# Nanobody design against a Bacillus helix-turn-helix domain-containing protein

Target sequence: MSKRDEASLLQWISTIKRDHTIFIPTIHEECGLQTIGTPLDLYEYTKVDGFKPDYIHLYMVISKMYNEKYGCSVGKLDEIADKSGKSLRSIQRDIIVLEKVGLIHYTKSVDNKNYYICITPKSADQVRTMKDILI

Starting nanobody, numbered sequentially along the chain: DVQLVESGGGLVQPGGSLRLSCAASGDLLEYYILGWYRQAPGKQRELVATITLLGTTRYADSVKGRFTISRDNAKNTVYLQMNSLRPEDTAVYYCNADPLSDSADDPEYWGQGTLVTVSS

The two are predicted to dock like this:
């Protein structure tokens, strides 16, 4: 990726971070187990008609792909599908749902990698205003 | 398969405006990031702007603030509004449909291009 292309991508990332609070997961180690905290408000999204619990899993898979060089999640779609245990076509569809409810923004760069920014979940009150956004 | 047909290119004076259109047709268009690229003679093709299904945009630094990408999902049409045009914007402009997947089963699609010439 050229310096001009990287600058364009970093500008996009900066724009999204200016307008939104992003979620960056922290891995904790307790009793020989690695754990990762899931934002509790993420579970309120199951009250949106058509929102499936496996979209929460997908959000967490994407969030764990965070790359400090870019300040966002980076990866190919097949990697996400593999980590999620779902087909490539299913993951493509699920990513659109996550964008529709405002949980991610994404772009693709000239290096053919997908770039994702995971947005901090809205409050339960705000999620209730989105009940029909998927139907 | 996806088909892309550009229109709206032409000759314009510096400081002028043009609006490019790209009519997209085909299956599974929702899985594609749509965009505009350009290629000037003797130069490599470069990104101009991209837009997701839900309207998230990204621009090349050289056009930000002057160009606006938009899409009409009901018409499956992507637009590039080009304002404050400069001679260095002279190029063939290509519409692009870029899949989220790099699978050989999900190819990238290109239009045939529309020429924009910015000259007095």
């Amino acid at each position: 990726m050229s310096k001009r292309d990287e600058a364009s991508l970093l500008q996009w990332i900066s724009t999204i971070k200016r307008d939104h609070t992003i979620f960056i997961p922290t891995i904790h180690e307790e009793c020989g187990l690695q754990t990762i905290g899931t934002p509790l408000d993420l579970y309120e999204y199951t009250k949106v008609d058509g929102f499936k619990p496996d979209y929460i899993h997908l959000y967490m898979v994407i969030s764990k792909m965070y790359n400090e060089k870019y300040g966002c999640s980076v990866g190919k779609l097949d990697e996400i599908a593999d980590k999620s245990g779902k087909s490539l076509r299913s993951i493509q569809r699920d990513i659109i749902v996550l964008e529709k409810v405002g949980l991610i923004h994404y772009t693709k760069s000239v290096d053919n990698k997908n770039y994702y920014i995971c947005i901090t979940p809205k409050s339960a009150d705000q999620v209730r205003t989105m009940k029909d956004i998927l139907i | 398969d996806v088909q892309l047909v550009e229109s709206g290119g032409g000759l314009v004076q510096p400081g002028g405006s043009l609006r490019l259109s790209c009519a997209a047709s085909g299956d599974l268009l929702e899985y594609y990031i749509l965009g505009w690229y350009r290629q000037a003679p003797g130069k490599q093709r470069e990104l101009v702007a991209t837009i997701t299904l839900l309207g998230t945009t990204r621009y090349a630094d050289s056009v930000k603030g002057r160009f606006t990408i938009s899409r009409d999902n009901a018409k499956n049409t992507v637009y590039l509004q080009m304002n404050s045009l400069r001679p260095e914007d002279t190029a063939v402009y290509y519409c692009n449909a870029d899949p989220l997947s790099d699978s050989a089963d999900d190819p990238e699609y290109w239009g045939q291009g529309t020429l924009v010439t910015v000259s007095s």

All structures and binding outcomes here come from computational predictions rather than measurements.

## P99Y

P99Y, in the nanobody's CDR3, is predicted to diminish binding. The change trades a backbone-constraining proline for a large aromatic residue. Neither the starting design nor the variant docks reliably, so contacts cannot explain the result.

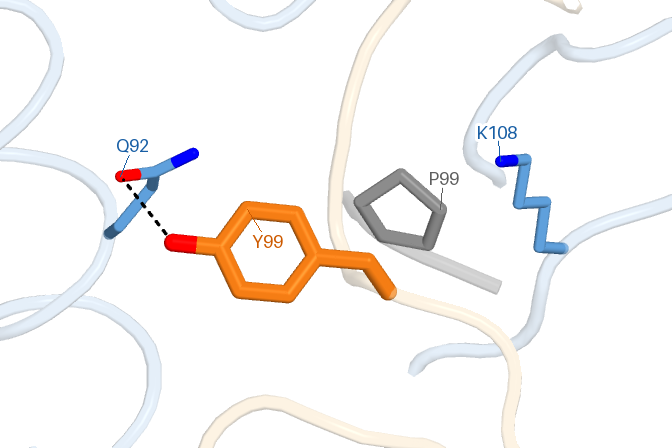
P99Y, with the old side chain in gray, the new one in orange, and target Q92 and K108 in blue. Each close-up shows one of several predicted models, with close polar atoms joined by dashes; a bond that most other predictions lack is treated as absent in the text.

## E30L

Predicted binding diminishes with E30L. Leucine removes a negative charge from CDR1 and adds hydrophobic surface, but the nanobody's placement is uncertain with either residue.

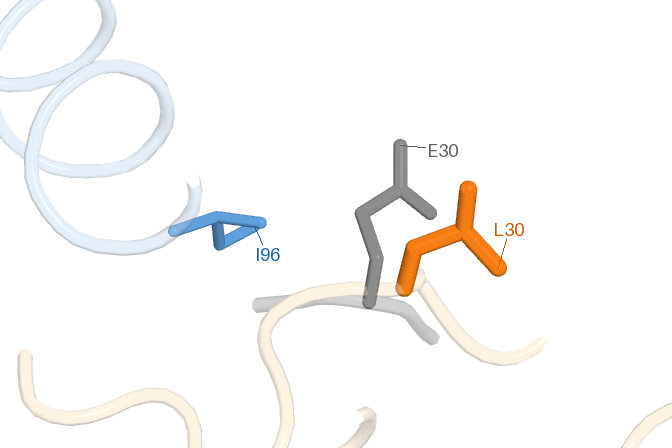
E30L, shown with target I96.

## S101W

S101W is also expected to diminish binding. A bulky indole replaces a small polar side chain in CDR3 without settling how the nanobody sits, leaving the cause unclear.

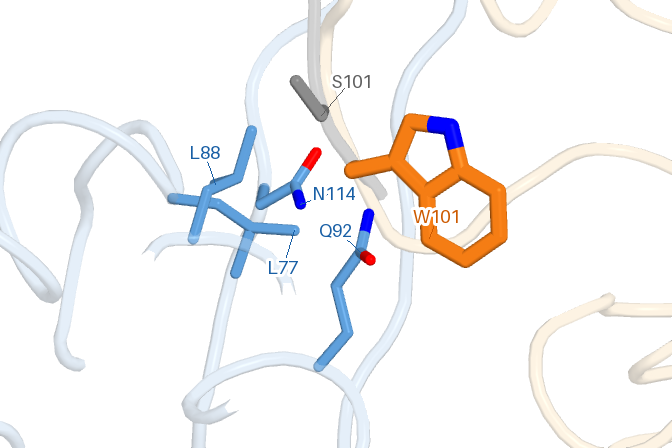
S101W with target L77, L88, Q92 and N114.

## L100Y

With L100Y, modelled binding diminishes. This CDR3 change exchanges an aliphatic side chain for a larger, hydroxyl-bearing ring. Neither structure is dependable enough for a comparison of contacts.

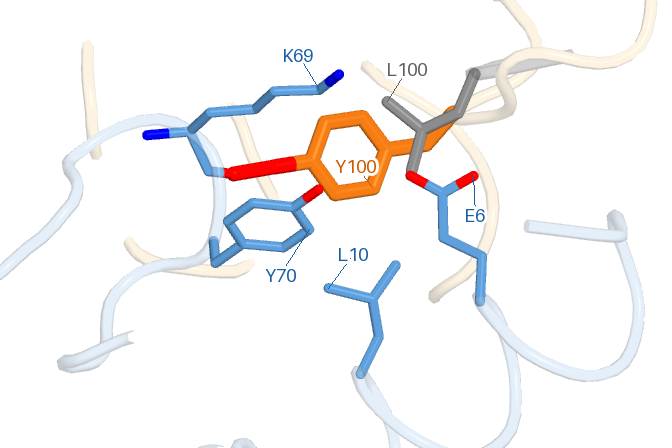
L100Y, with the old binder laid onto the new pose and target E6, L10, K69 and Y70 drawn.

## I33W

The CDR1 change I33W is predicted to diminish binding. Tryptophan is much broader than isoleucine, but the docking is too uncertain to show whether size is responsible. The starting design remains the parent.

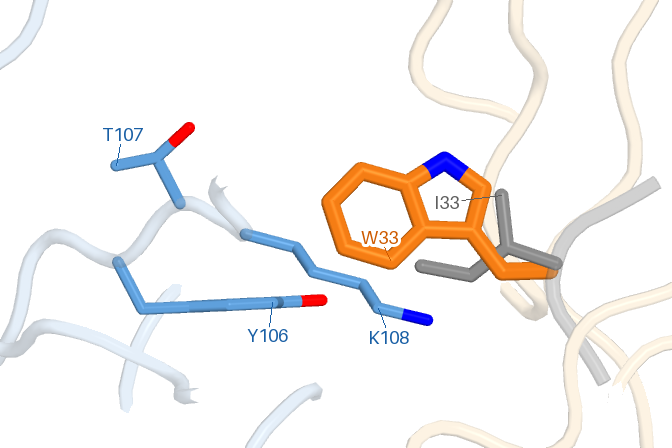
I33W, with the old binder superimposed on the new pose, alongside target Y106, T107 and K108.

## D102N

D102N is predicted to boost binding, and the variant becomes the parent. The previously uncertain complex now has a defined arrangement, with N102 in CDR3 resting against target K76. Asparagine keeps roughly the shape of aspartate while dropping its charge and adding a hydrogen-bond donor, either of which may suit this site.

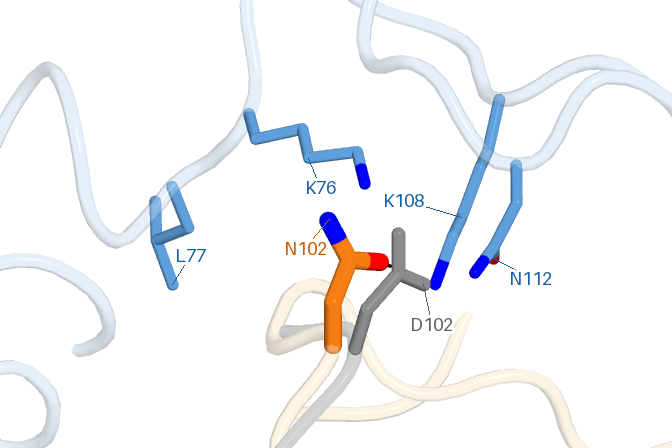
D102N with target K76, L77, K108 and N112.

## L53Y

Adding L53Y boosts predicted binding, so the parent becomes D102N+L53Y. In CDR2, L53 only grazes target I96, and Y53 finds no consistent partner. Nearby, nanobody T56 gains packing against target W12. The benefit may therefore be indirect, through the way the loop sits.

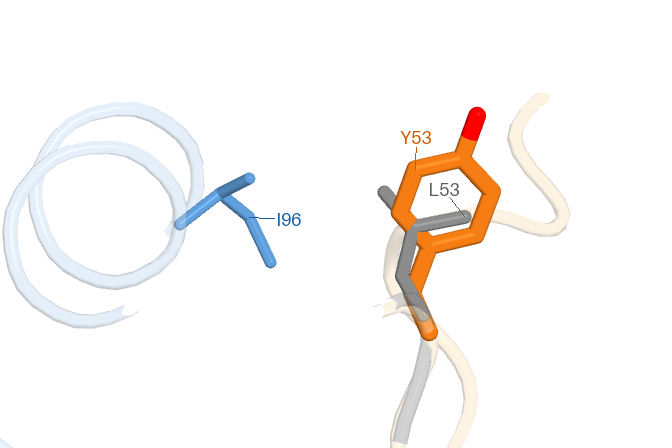
L53Y, shown with target I96.

## T56Y

T56Y leaves predicted binding essentially unchanged and is not kept. The parent's T56, in CDR2, lies against target W12 and hydrogen-bonds to E99 and H105. Tyrosine instead packs against E99 and H105, and nanobody K64 loses its hydrogen bond to target Q11. The ring's new packing may roughly offset the lost interactions.

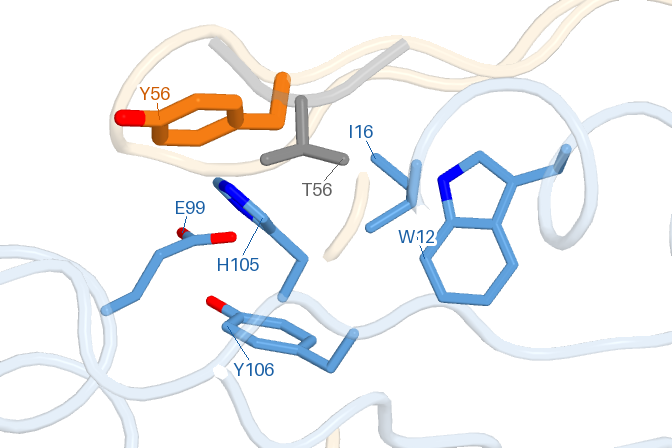
T56Y with target W12, I16, E99, H105 and Y106.

## I33M

I33M is predicted to diminish binding sharply. The parent's I33 sits against the target strand bearing Y106, T107 and K108, whereas the variant no longer docks reliably. Methionine is hydrophobic too, but longer and more flexible, which suggests that this surface depends on isoleucine's shape. I33 stays.

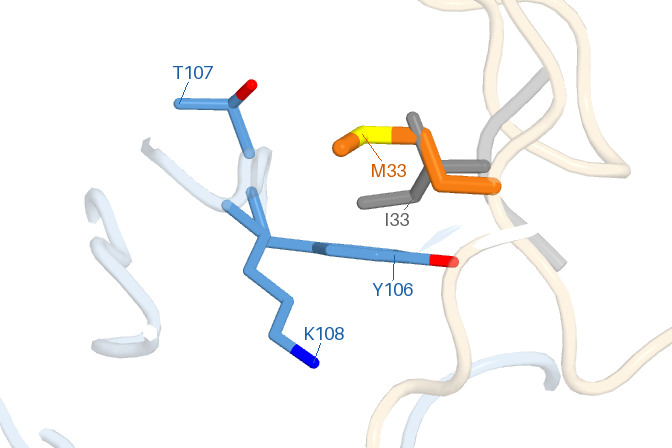
I33M with target Y106, T107 and K108.

## N102S

Computed binding diminishes with N102S. In the parent, N102 packs against target K76 and hydrogen-bonds to the backbones of L77 and N112, as well as to the N112 side chain. Serine retains only the bond to the N112 backbone. Its short hydroxyl side chain probably cannot span the partners that the amide reaches, and N102 is retained.

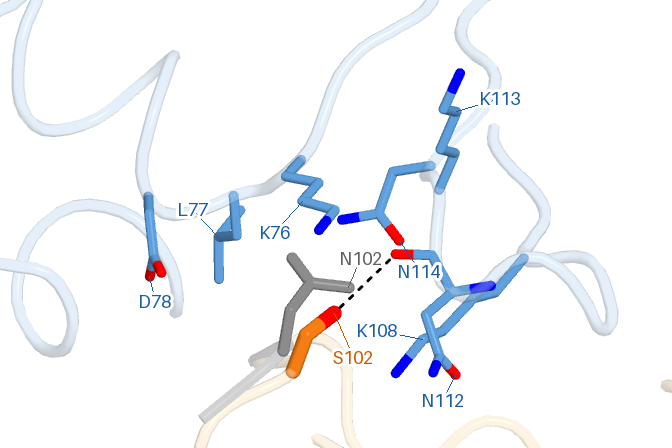
N102S with target K76, L77, D78, K108, N112, K113 and N114.

## L54A

L54A brings a large predicted boost in binding, making D102N+L53Y+L54A the parent. Both leucine and alanine pack against E99 and K100 on a target helix, so the new contacts arise elsewhere in CDR2. Nanobody T52 now packs against target E99, Y53 meets target K100, and R58 hydrogen-bonds to the backbone of target D5. Removing bulk plausibly lets the whole loop settle more closely.

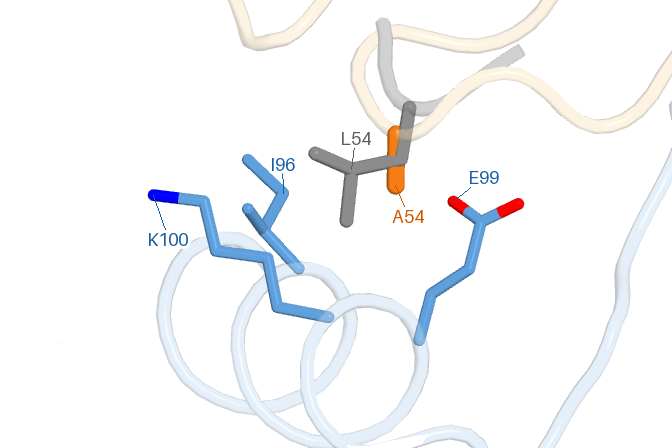
L54A with target I96, E99 and K100.

## A54P

Predicted binding holds about level with A54P, and alanine stays. Proline keeps the packing against target E99 and K100 and extends it to I96. Nanobody T56 gains a backbone hydrogen bond to target E99, while T52 loses its packing there. These shifts appear to cancel, consistent with a position that accepts compact side chains.

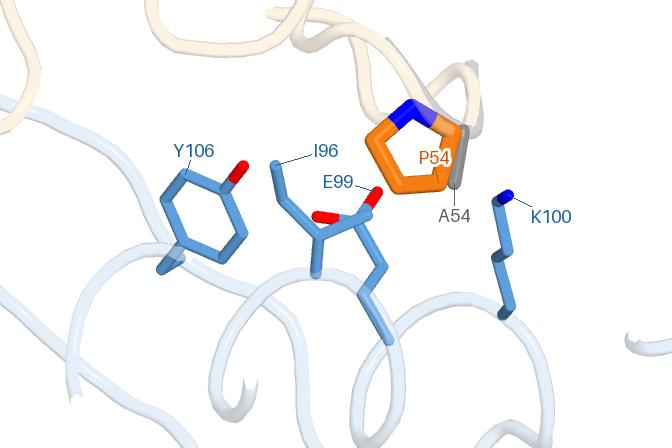
A54P with target I96, E99 and K100.

## I33R

With I33R, binding is expected to diminish greatly. Isoleucine's packing against target Y106, T107 and K108 gives way to an uncertain placement of the whole nanobody. A long, flexible side chain may again fit poorly, and its positive charge could be an added burden near K108. The parent is unchanged.

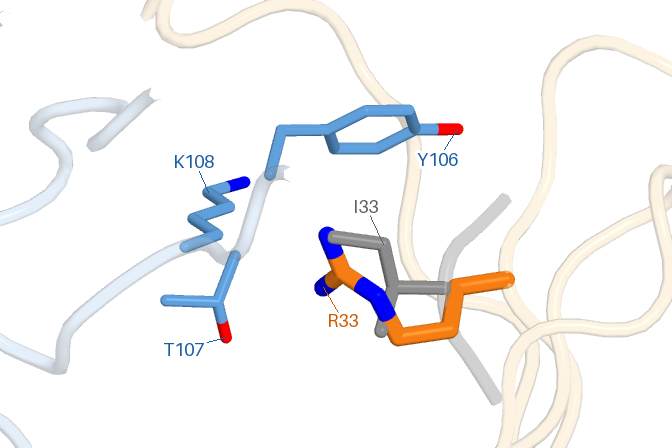
I33R with target Y106, T107 and K108.

## N102D

N102D, which restores the starting residue, is predicted to diminish binding. The parent's N102 lies against target K76 and hydrogen-bonds to N112, N114 and the L77 backbone. Aspartate replaces this network with a salt bridge to K76, but also brings a negative charge close to target D78. Elsewhere, nanobody Y31 gains packing against target R89.

The lost hydrogen bonds and likely repulsion seem to outweigh those gains. Since neutral serine also falls short, asparagine's advantage probably involves its amide as well as its lack of charge. N102 stays.

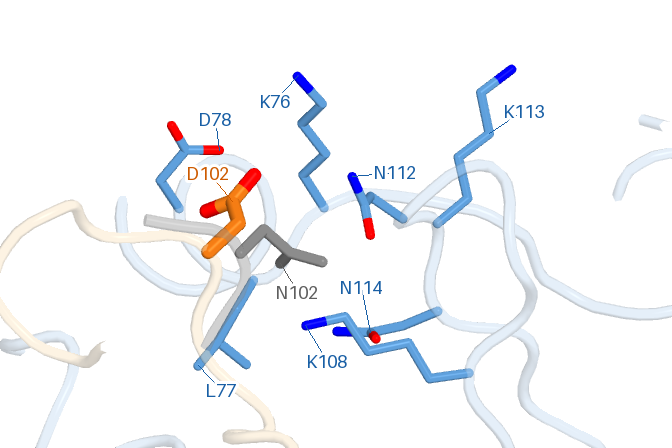
N102D with target K76, L77, D78, K108, N112, K113 and N114.

## I33V

I33V diminishes modelled binding and is not adopted. Where isoleucine covers target Y106, T107 and K108, valine reaches only K108. CDR3 is affected too: the S101 backbone loses its hydrogen bond to target K108, and N102 loses its backbone bond to target N112 and its bond to N114. Isoleucine's extra carbon may thus both fill the space against the strand and help position CDR3.

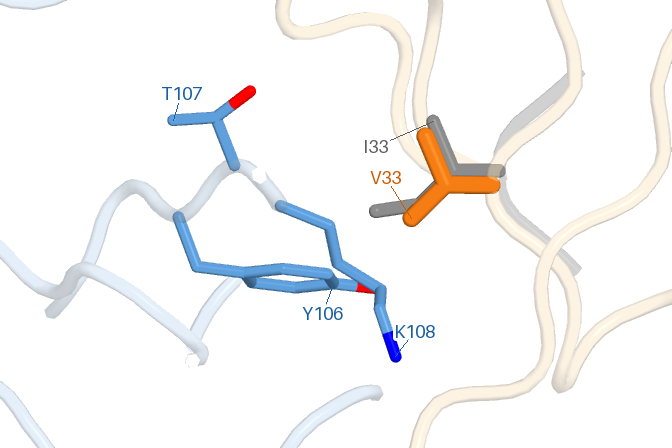
I33V with target Y106, T107 and K108.

## D102N+L53Y+L54A

The best design overall carries D102N+L53Y+L54A, a combination predicted to boost binding greatly over the start, with a confidently modelled interface.

Final sequence: DVQLVESGGGLVQPGGSLRLSCAASGDLLEYYILGWYRQAPGKQRELVATITYAGTTRYADSVKGRFTISRDNAKNTVYLQMNSLRPEDTAVYYCNADPLSNSADDPEYWGQGTLVTVSS

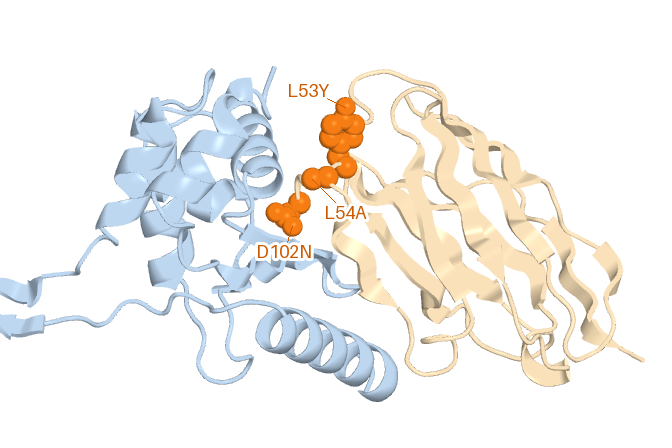
The final complex, with the target in pale blue, the nanobody in pale orange, and side chains that differ from the start as orange spheres.

The predictions favor a binder that covers the target's Y106–K108 strand and the neighboring helices. In CDR1, isoleucine is preferred at position 33, against the strand, while E30 and Y31 rest on target I96.

In CDR3, they favor a neutral amide at position 102, able to hydrogen-bond with target L77, N112 and N114. The aliphatic L100 packs among target L77, Q92, I95 and Y106. Target K108 takes a salt bridge from the acidic D98 and hydrogen bonds from the P99 and S101 backbones.

In CDR2, the preference is for a compact residue at 54, alanine or proline, beside tyrosine at 53, facing target E99 and K100. Position 56 accepts threonine or tyrosine. Nanobody R58 packs against target L9, W12 and T107, and framework residues E46 and D61 pair with target R4 and Q11, respectively, although no variant tests these positions.

The predictions argue against methionine or arginine at nanobody position 33 most strongly, and also against valine there, leucine at 54, and serine or aspartate at 102. E30L and the aromatic changes at 33, 99, 100 and 101 are disfavored too, though only tested in the uncertainly docked start. Overall, close fit and well-placed hydrogen bonds appear to suit this target more than added bulk.